Interviewer: The target is a two-component system response regulator from an Acidobacteriota bacterium.

Target sequence: MKILVVDDDPAMLIVAALALEKIGGHEVLQAQDGAEAIQCAKEKRPDAILMDMVMPDLDGPDVLEKLRAHEETGQIPVIFHTAKNSPSDVRSMLALGAKGVIGKPFDPLMLPGEIARILQS

Starting nanobody, numbered straight along its chain: QVQLQESGGGLVQPGGSLTLSCAASGYDSTVLFSGWFRQAPGKENEGVAAIIPAIGETTYADSVKGRFTISRDNAKDTVYLRMNSLKPEDTAIYYCASLRRNLRTGGAYTYWGQGTQVTVSS

Folding the sequences together gives this model.
């Protein structure tokens, strides 16, 4: 798959890309902020987006809302990647239209399997 | 408390080589990944190289592929960045970072060093 990873933390970006490419066998695109993420989603049409909830300027919910407003990006499944993973936080993110939630920090060895499970549900 | 300390930076001519070291100290922890990052003046911090020690896989930024090599000495808890064929655009403050799970608490955090300057003068 082609997966867009969005996170303002460069450590999270590079380790997620390493895990998804080398373990998951995916093509990975990276964005460091919400504006870059929206532009990349329109231009490259990823199959899924793994996105941080908390980012400066446009946060994860803002980006999700903007993606849903465009017909070309509105169907791309979005998985939030967040330290805020209490049951109530997860319910809130699913209510916003996220496909699923992965907690931070993730284990790089488990990340591709977690994404696959979420996308199959 | 994990502390990371970089060393090995300095001034080098274009085409030269440097090896950076990042030594860790503190509690025993499981290293989930280690990486090198850089920040040039007026630019955002970018990933340069990373390693997942459990499986030995590495990745590199396209701009350094073939010139830089990340490696880790597990016994010394030290990660290295060997930089060859250095260019003026490699001038930056280089930071090491690692994601570690604390064996006592189960919490995992990203720890950052304080940085070491690399200057490639044309």
């Amino acid at each position: 798959m082609k997966i867009l990873v969005v996170d303002d933390d460069p450590a999270m970006l590079i380790v997620a890309a390493l895990a998804l490419e080398k373990i998951g066998g995916h093509e990975v695109l990276q964005a460091q902020d919400g504006a870059e993420a929206i532009q990349c989603a329109k231009e490259k049409r990823p199959d899924a987006i793994l996105m941080d909830m908390v980012m400066p300027d446009l946060d994860g919910p803002d980006v999700l809302e903007k993606l849903r407003a465009h017909e070309e990006t509105g169907q791309i499944p979005v998985i939030f990647h967040t330290a805020k993973n209490s049951p109530s936080d997860v319910r809130s993110m699913l209510a916003l239209g996220a496909k699923g939630v992965i907690g931070k920090p993730f284990d790089p060895l488990m990340l591709p399997g977690e994404i696959a499970r979420i996308l199959q549900s | 408390q994990v502390q990371l300390q970089e060393s090995g930076g300095g001034l080098v001519q274009p085409g030269g080589s440097l090896t950076l070291s990042c030594a860790a100290s503190g509690y025993d922890s499981t290293v989930l990944f280690s990486g090198w990052f850089r920040q040039a003046p007026g630019k955002e911090n970018e990933g340069v190289a990373a390693i997942i020690p459990a499986i030995g896989e590495t990745t590199y930024a396209d701009s350094v592929k073939g010139r830089f090599t990340i490696s880790r000495d597990n016994a010394k808890d030290t990660v290295y960045l060997r930089m060859n064929s250095l260019k003026p655009e490699d001038t930056a403050i280089y930071y090491c970072a690692s994601l570690r799970r604390n064996l006592r608490t189960g919490g995992a955090y990203t720890y950052w060093g304080q940085g070491t300057q690399v200057t490639v003068s044309s």

Structures and outcomes here are all computed: each change in binding is a prediction, not a measurement. The starting design is the current lead, and the first substitution is T59L, in the binder's CDR2 loop. Does T59L compromise predicted binding relative to that lead?

Designer: Thr59 packs on the target's Ile14 and Leu18, two nonpolar helix residues. No, the substitution is a predicted improvement, so T59L is carried forward. Leu59 still packs on Leu18 but now meets Ala17 instead of Ile14. The likely reason is polarity: leucine has no hydroxyl to bury against a greasy surface.

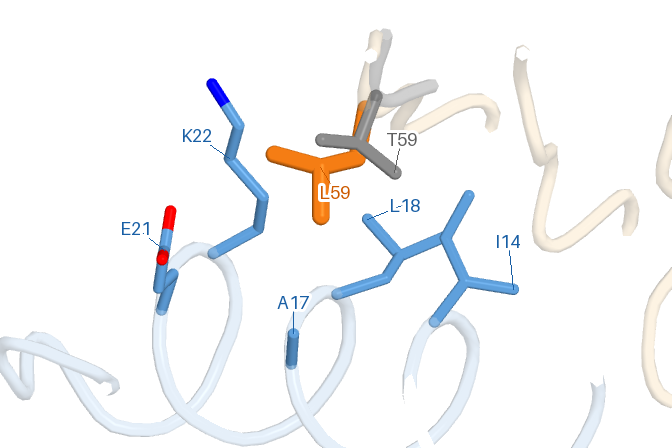
T59L on the binder, with the old side chain in gray, the new one in orange and target residues Ile14, Ala17, Leu18, Glu21 and Lys22 in blue. These views use one predicted model apiece and draw its polar contacts as dashes; the text goes by what most predictions agree on, which may be fewer bonds.

Interviewer: The current lead now has Leu59. Next is T110L, in CDR3. Does it render the binder less effective at binding the target?

Designer: Thr110 sits at the edge of things, making only slight contact with the target's Ala11 and Met12. The mutant is predicted to be more effective, not less, and becomes the current lead. Leu110 packs properly on Ala11. A larger, fully nonpolar side chain probably makes better use of this spot than threonine does.

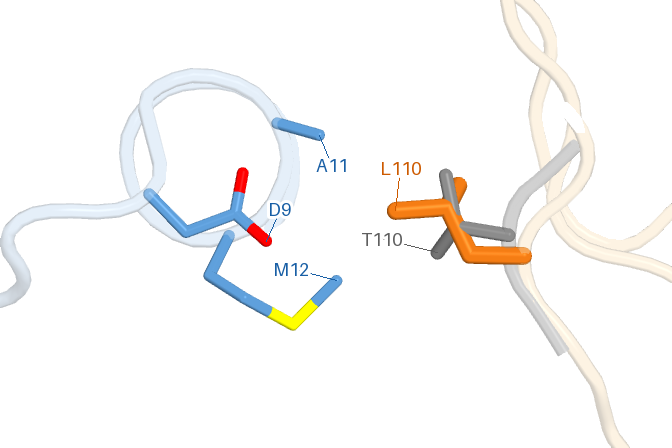
T110L on the binder, with target residues Asp9, Ala11 and Met12.

Interviewer: So the lead carries Leu59 and Leu110. Back at position 59, how would binding shift if the binder took on L59W?

Designer: Leu59 is the side chain resting on the target's Ala17 and Leu18. Predicted binding would likely weaken, so leucine stays. Trp59 packs on Ile14 and Leu18, and Leu110 picks up Met12, but two neighbors lose contacts: Ala50 with Ile14, and Ile55 with Leu109. Tryptophan is much bulkier than leucine, and the likeliest reading is that it crowds the rest of CDR2.

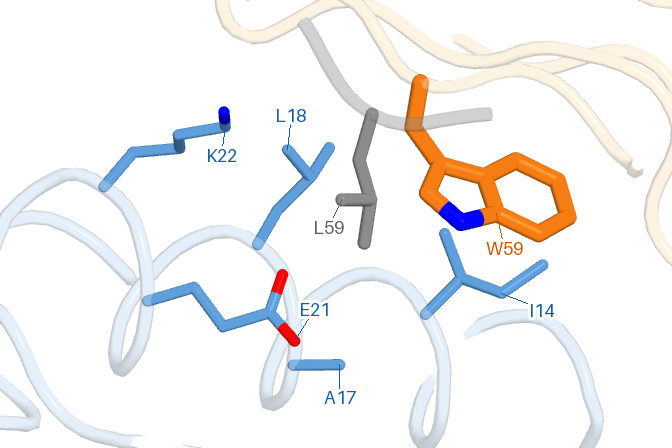
L59W on the binder, with target residues Ile14, Ala17, Leu18, Glu21 and Lys22.

Interviewer: Elsewhere in CDR2 there's I55T. Does it compromise predicted binding relative to the current lead?

Designer: Ile55 packs on the target's Ile23 and Leu109, both nonpolar. Yes, the mutant is predicted to bind less well, and the lead is unchanged. Thr55 only grazes Leu109 and has lost Ile23. Threonine swaps part of isoleucine's hydrocarbon for a hydroxyl, which probably suits this nonpolar pair poorly.

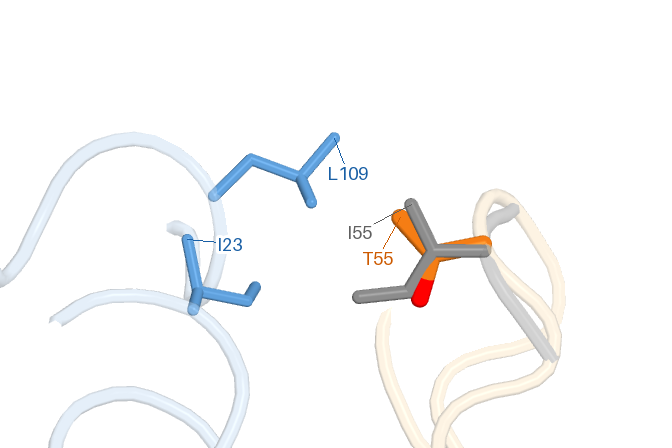
I55T on the binder, with target residues Ile23 and Leu109.

Interviewer: Now L110D, at a position already changed once. Does it render the binder less effective at binding the target?

Designer: Leu110 is the CDR3 residue packed on the target's Ala11. Yes, and by a wide margin in the predictions; Leu110 is kept. The model can't place Asp110 with any confidence, so there is no reliable new contact to describe. A negative charge where a nonpolar side chain had been packing is the plausible culprit.

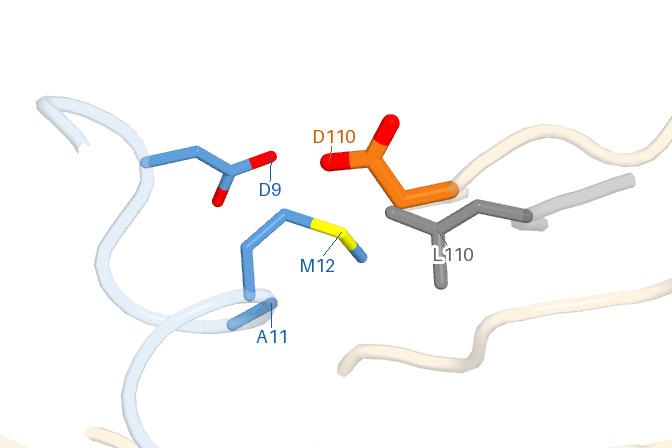
L110D on the binder, with target residues Asp9, Ala11 and Met12.

Interviewer: Moving to CDR1, how would binding shift if the current lead took on L32F?

Designer: Leu32 packs on the target's Pro108. Predicted binding would weaken greatly, so the lead keeps its leucine. Phe32 still packs on Pro108 and even adds Asp107, yet the binder's Leu99 loses its packing on Pro105. The larger aromatic ring may be disturbing its neighbors, though one lost contact hardly accounts for so large a drop.

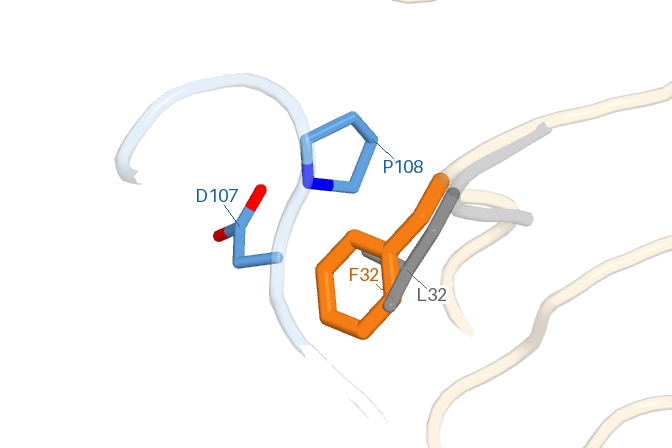
L32F on the binder, with target residues Asp107 and Pro108.

Interviewer: I51Q is a CDR2 substitution. Does it compromise predicted binding relative to the current lead?

Designer: Ile51 has only marginal contact with the target's Leu18. Even so, yes, the prediction is for weaker binding, and the substitution is dropped. Gln51 touches Leu18 just as lightly, so the differences lie elsewhere. Leu99 gains Pro108 and Ala108 gains firmer packing on Pro105, while Ala50 loses Ile14, Ile55 loses Leu109 and Leu59 loses Ala17. Putting a polar side chain here may unsettle the loop that holds those neighbors.

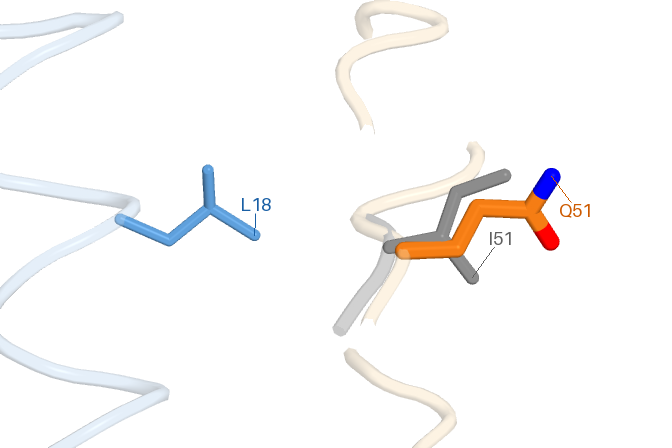
I51Q on the binder, with target residue Leu18.

Interviewer: E57D keeps the charge and shortens the side chain. Does it render the binder less effective at binding the target?

Designer: Glu57 packs on the target's Lys22, an oppositely charged partner. Yes, much less effective by prediction, and Glu57 remains. The contacts don't explain it: Asp57 also packs on Lys22. Aspartate is one carbon shorter, so it may sit less comfortably against the lysine, but that is a tentative reading.

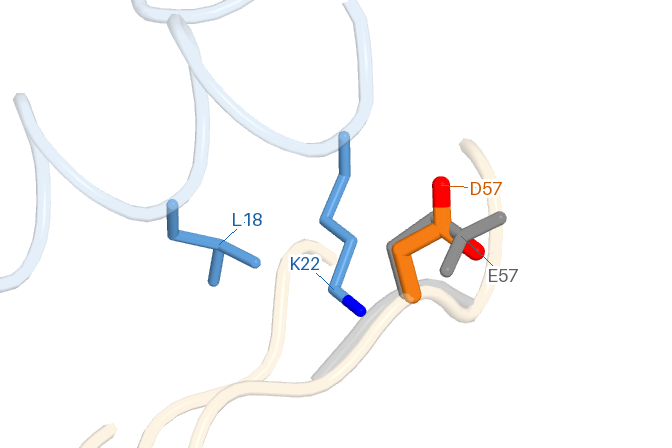
E57D on the binder, with target residues Leu18 and Lys22.

Interviewer: Position 59 again, with a smaller aromatic than tryptophan. How would binding shift if the current lead took on L59F?

Designer: Leu59 is still on the target's Ala17 and Leu18. Binding is predicted to weaken, so leucine holds its place. Phe59 packs on Ile14 and Leu18, as Trp59 did. Ala54 gains Leu109 and Leu110 gains Met12, but Ala50 again loses Ile14 and Ile55 again loses Leu109. Both aromatics are larger than leucine, and both seem to cost CDR2 the same neighboring contacts.

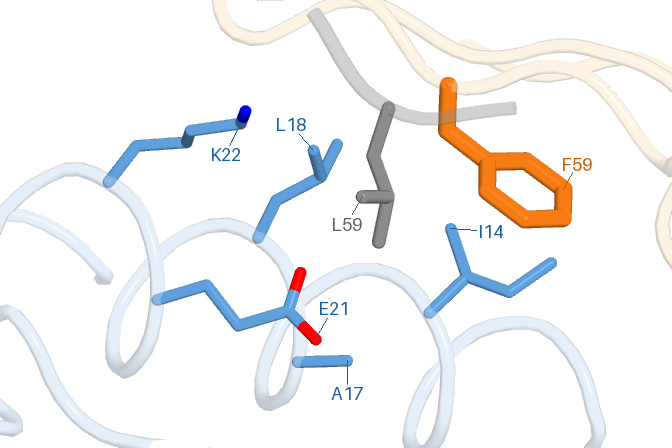
L59F on the binder, with target residues Ile14, Ala17, Leu18, Glu21 and Lys22.

Interviewer: F33Y, in CDR1, adds just a hydroxyl. Does it compromise predicted binding relative to the current lead?

Designer: Phe33 packs on the target's Ala11 and Val15. Yes, the computed result is worse, and Phe33 stays. Tyr33 keeps Val15 and its side chain forms a hydrogen bond with the backbone of Ala11, but the packing on Ala11 is gone. The new bond apparently doesn't repay the cost of placing a polar group in a nonpolar contact.

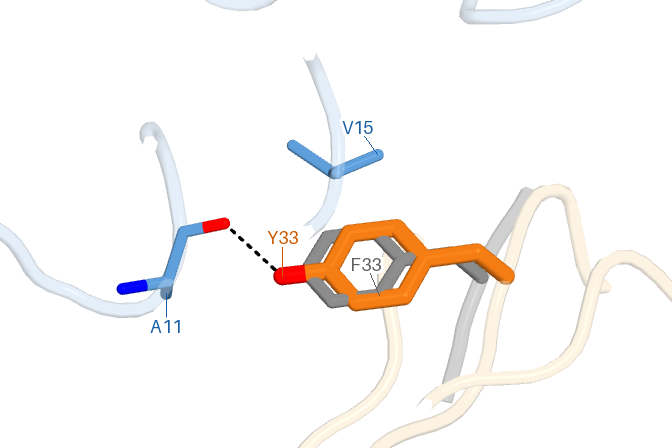
F33Y on the binder, with target residues Ala11 and Val15.

Interviewer: In CDR3, A108K trades a tiny side chain for a long, charged one. Does it render the binder less effective at binding the target?

Designer: In the current lead, Ala108 barely reaches the target's Pro105. No, the mutant is predicted to be more effective, and Lys108 joins Leu59 and Leu110 in the lead. It packs on Pro105 and Phe106, and the backbone of the binder's Asn45 gains a hydrogen bond to the target's Gln32. Lysine's long hydrocarbon chain probably covers loop surface that alanine is too short to reach.

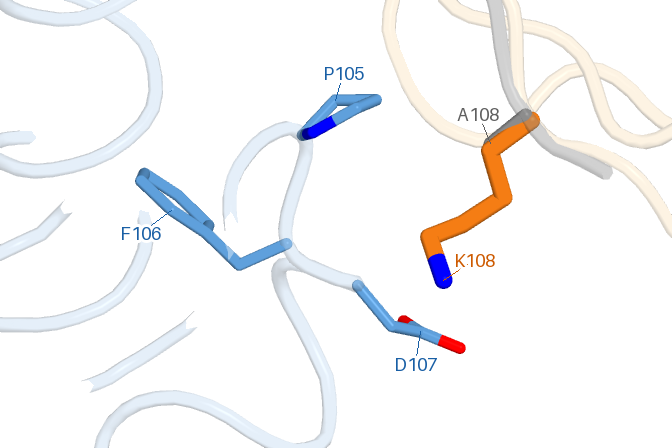
A108K on the binder, with target residues Pro105, Phe106 and Asp107.

Interviewer: With Lys108 in place, how would binding shift if the binder took on R101P, also in CDR3?

Designer: Arg101 forms a salt bridge with the target's Asp107. Predicted binding would weaken severely, so the arginine is retained. Pro101 has no steady contact with the target. Lys108 now packs on Asp107, but that doesn't appear to make up for the lost salt bridge, since proline has no charge to offer.

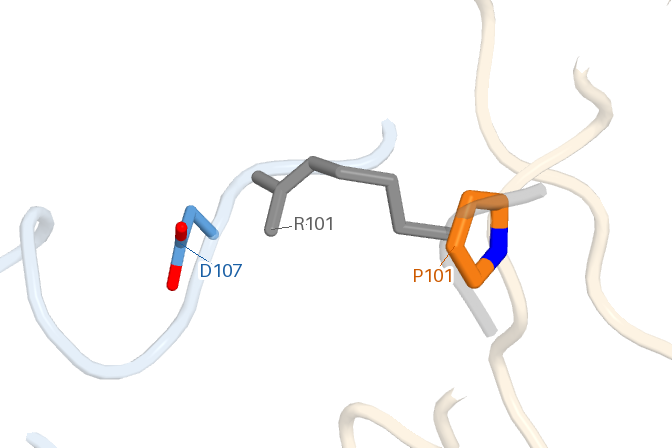
R101P on the binder, with target residue Asp107.

Interviewer: A50K puts a lysine into CDR2. Does it compromise predicted binding relative to the current lead?

Designer: Ala50 is small and packs on the target's Ile14. Yes, it compromises predicted binding badly, and Ala50 stays. The model gives no trustworthy position for Lys50. A long, charged side chain probably fits poorly where a small nonpolar one had been resting on isoleucine.

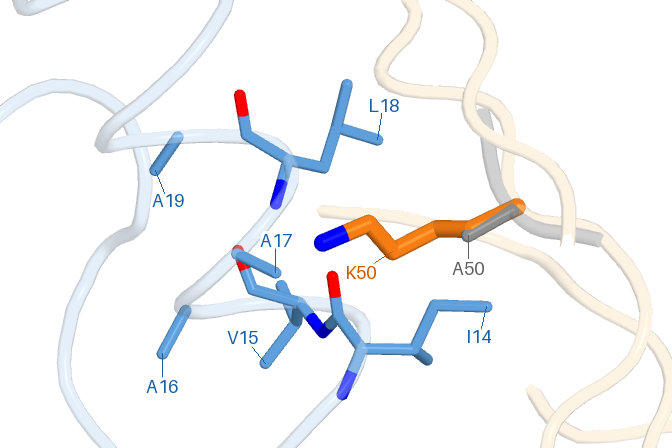
A50K on the binder, laid onto the earlier design's pose, with target residues Ile14, Val15, Ala16, Ala17, Leu18 and Ala19.

Interviewer: And I55S, at the position where threonine was tried? Does it render the binder less effective at binding the target?

Designer: Ile55 packs on the target's Ile23 and Leu109, as before. Yes, far less effective in the predictions, so isoleucine remains. Ser55 brushes both residues without really packing, and Lys108 loses Phe106. Serine is small and polar, leaving little hydrocarbon to cover the nonpolar pair.

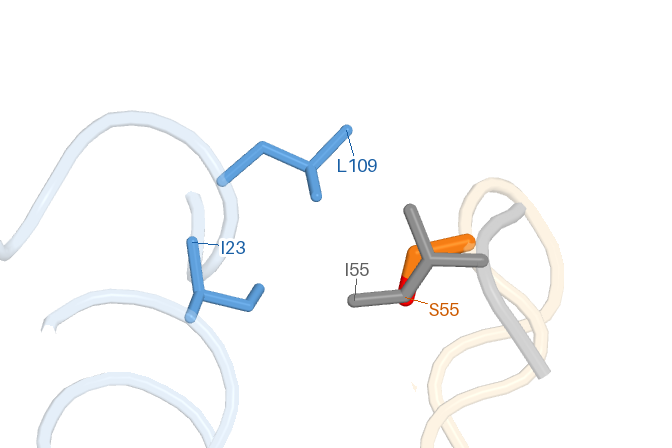
I55S on the binder, with target residues Ile23 and Leu109.

Interviewer: L32F was tried before Lys108 was present. How would binding shift if the current lead took it on now?

Designer: Leu32 still packs on the target's Pro108. The expected shift is again a large weakening, and Leu32 is kept. Phe32 packs on Asp107 and Pro108, as it did earlier. This time Arg101 loses its salt bridge with Asp107 and Lys108 loses Phe106. The bulkier ring may be intruding on the CDR3 contacts nearby.

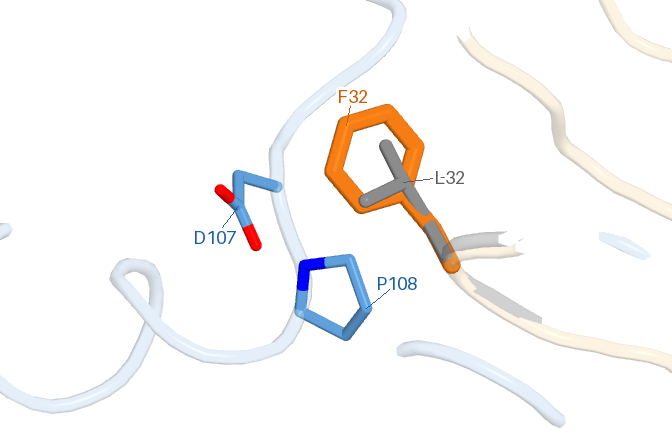
L32F on the binder carrying Lys108, with target residues Asp107 and Pro108.

Interviewer: Which design stands as the overall best?

Designer: The one combining T59L, T110L and A108K. It is predicted to bind far better than the starting nanobody, though confidence in its modelled interface is only moderate.

Best design: QVQLQESGGGLVQPGGSLTLSCAASGYDSTVLFSGWFRQAPGKENEGVAAIIPAIGETLYADSVKGRFTISRDNAKDTVYLRMNSLKPEDTAIYYCASLRRNLRTGGKYLYWGQGTQVTVSS

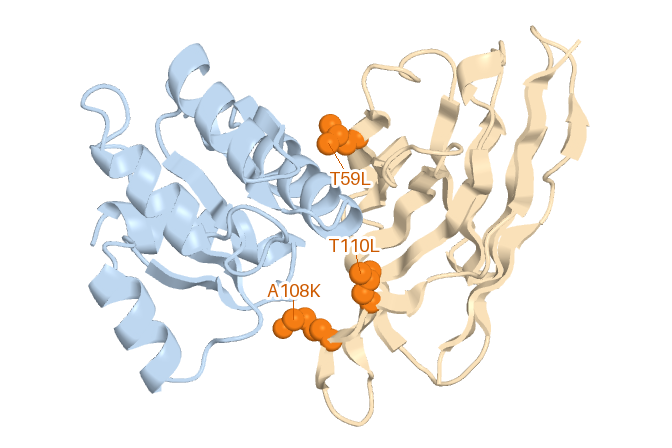
The whole complex, with the target in pale blue, the binder in pale orange and the side chains at 59, 108 and 110 as orange spheres.

Interviewer: What does this target want from a binder?

Designer: The predictions favor a mostly nonpolar face against the helix residues from Pro10 to Leu18, with matched charges at its edges. Position 59 favors leucine: threonine is too polar, and phenylalanine and tryptophan are probably too big. Position 110 also favors leucine, and aspartate should be avoided. Position 55 wants isoleucine's bulk over Ile23 and Leu109; threonine and serine both fall short. Position 50 favors a small residue such as alanine over lysine.

In CDR1, keep Leu32 on Pro108 and Phe33 on Ala11 and Val15, because even the modest changes to phenylalanine and tyrosine are predicted to hurt. Ile51 matters too, despite scarcely touching the target, perhaps by supporting its neighbors.

Around the target's 105–108 loop, charge and reach help: Arg101 pairs with Asp107, and Lys108 stretches over Pro105 and Phe106. At Lys22, glutamate is favored over aspartate, for reasons the contacts leave unclear. The broader caution is to avoid polar groups in the nonpolar center and extra bulk where neighbors are already packed, and not to count contacts gained as proof of better binding: L32F gains one and is still predicted to do far worse.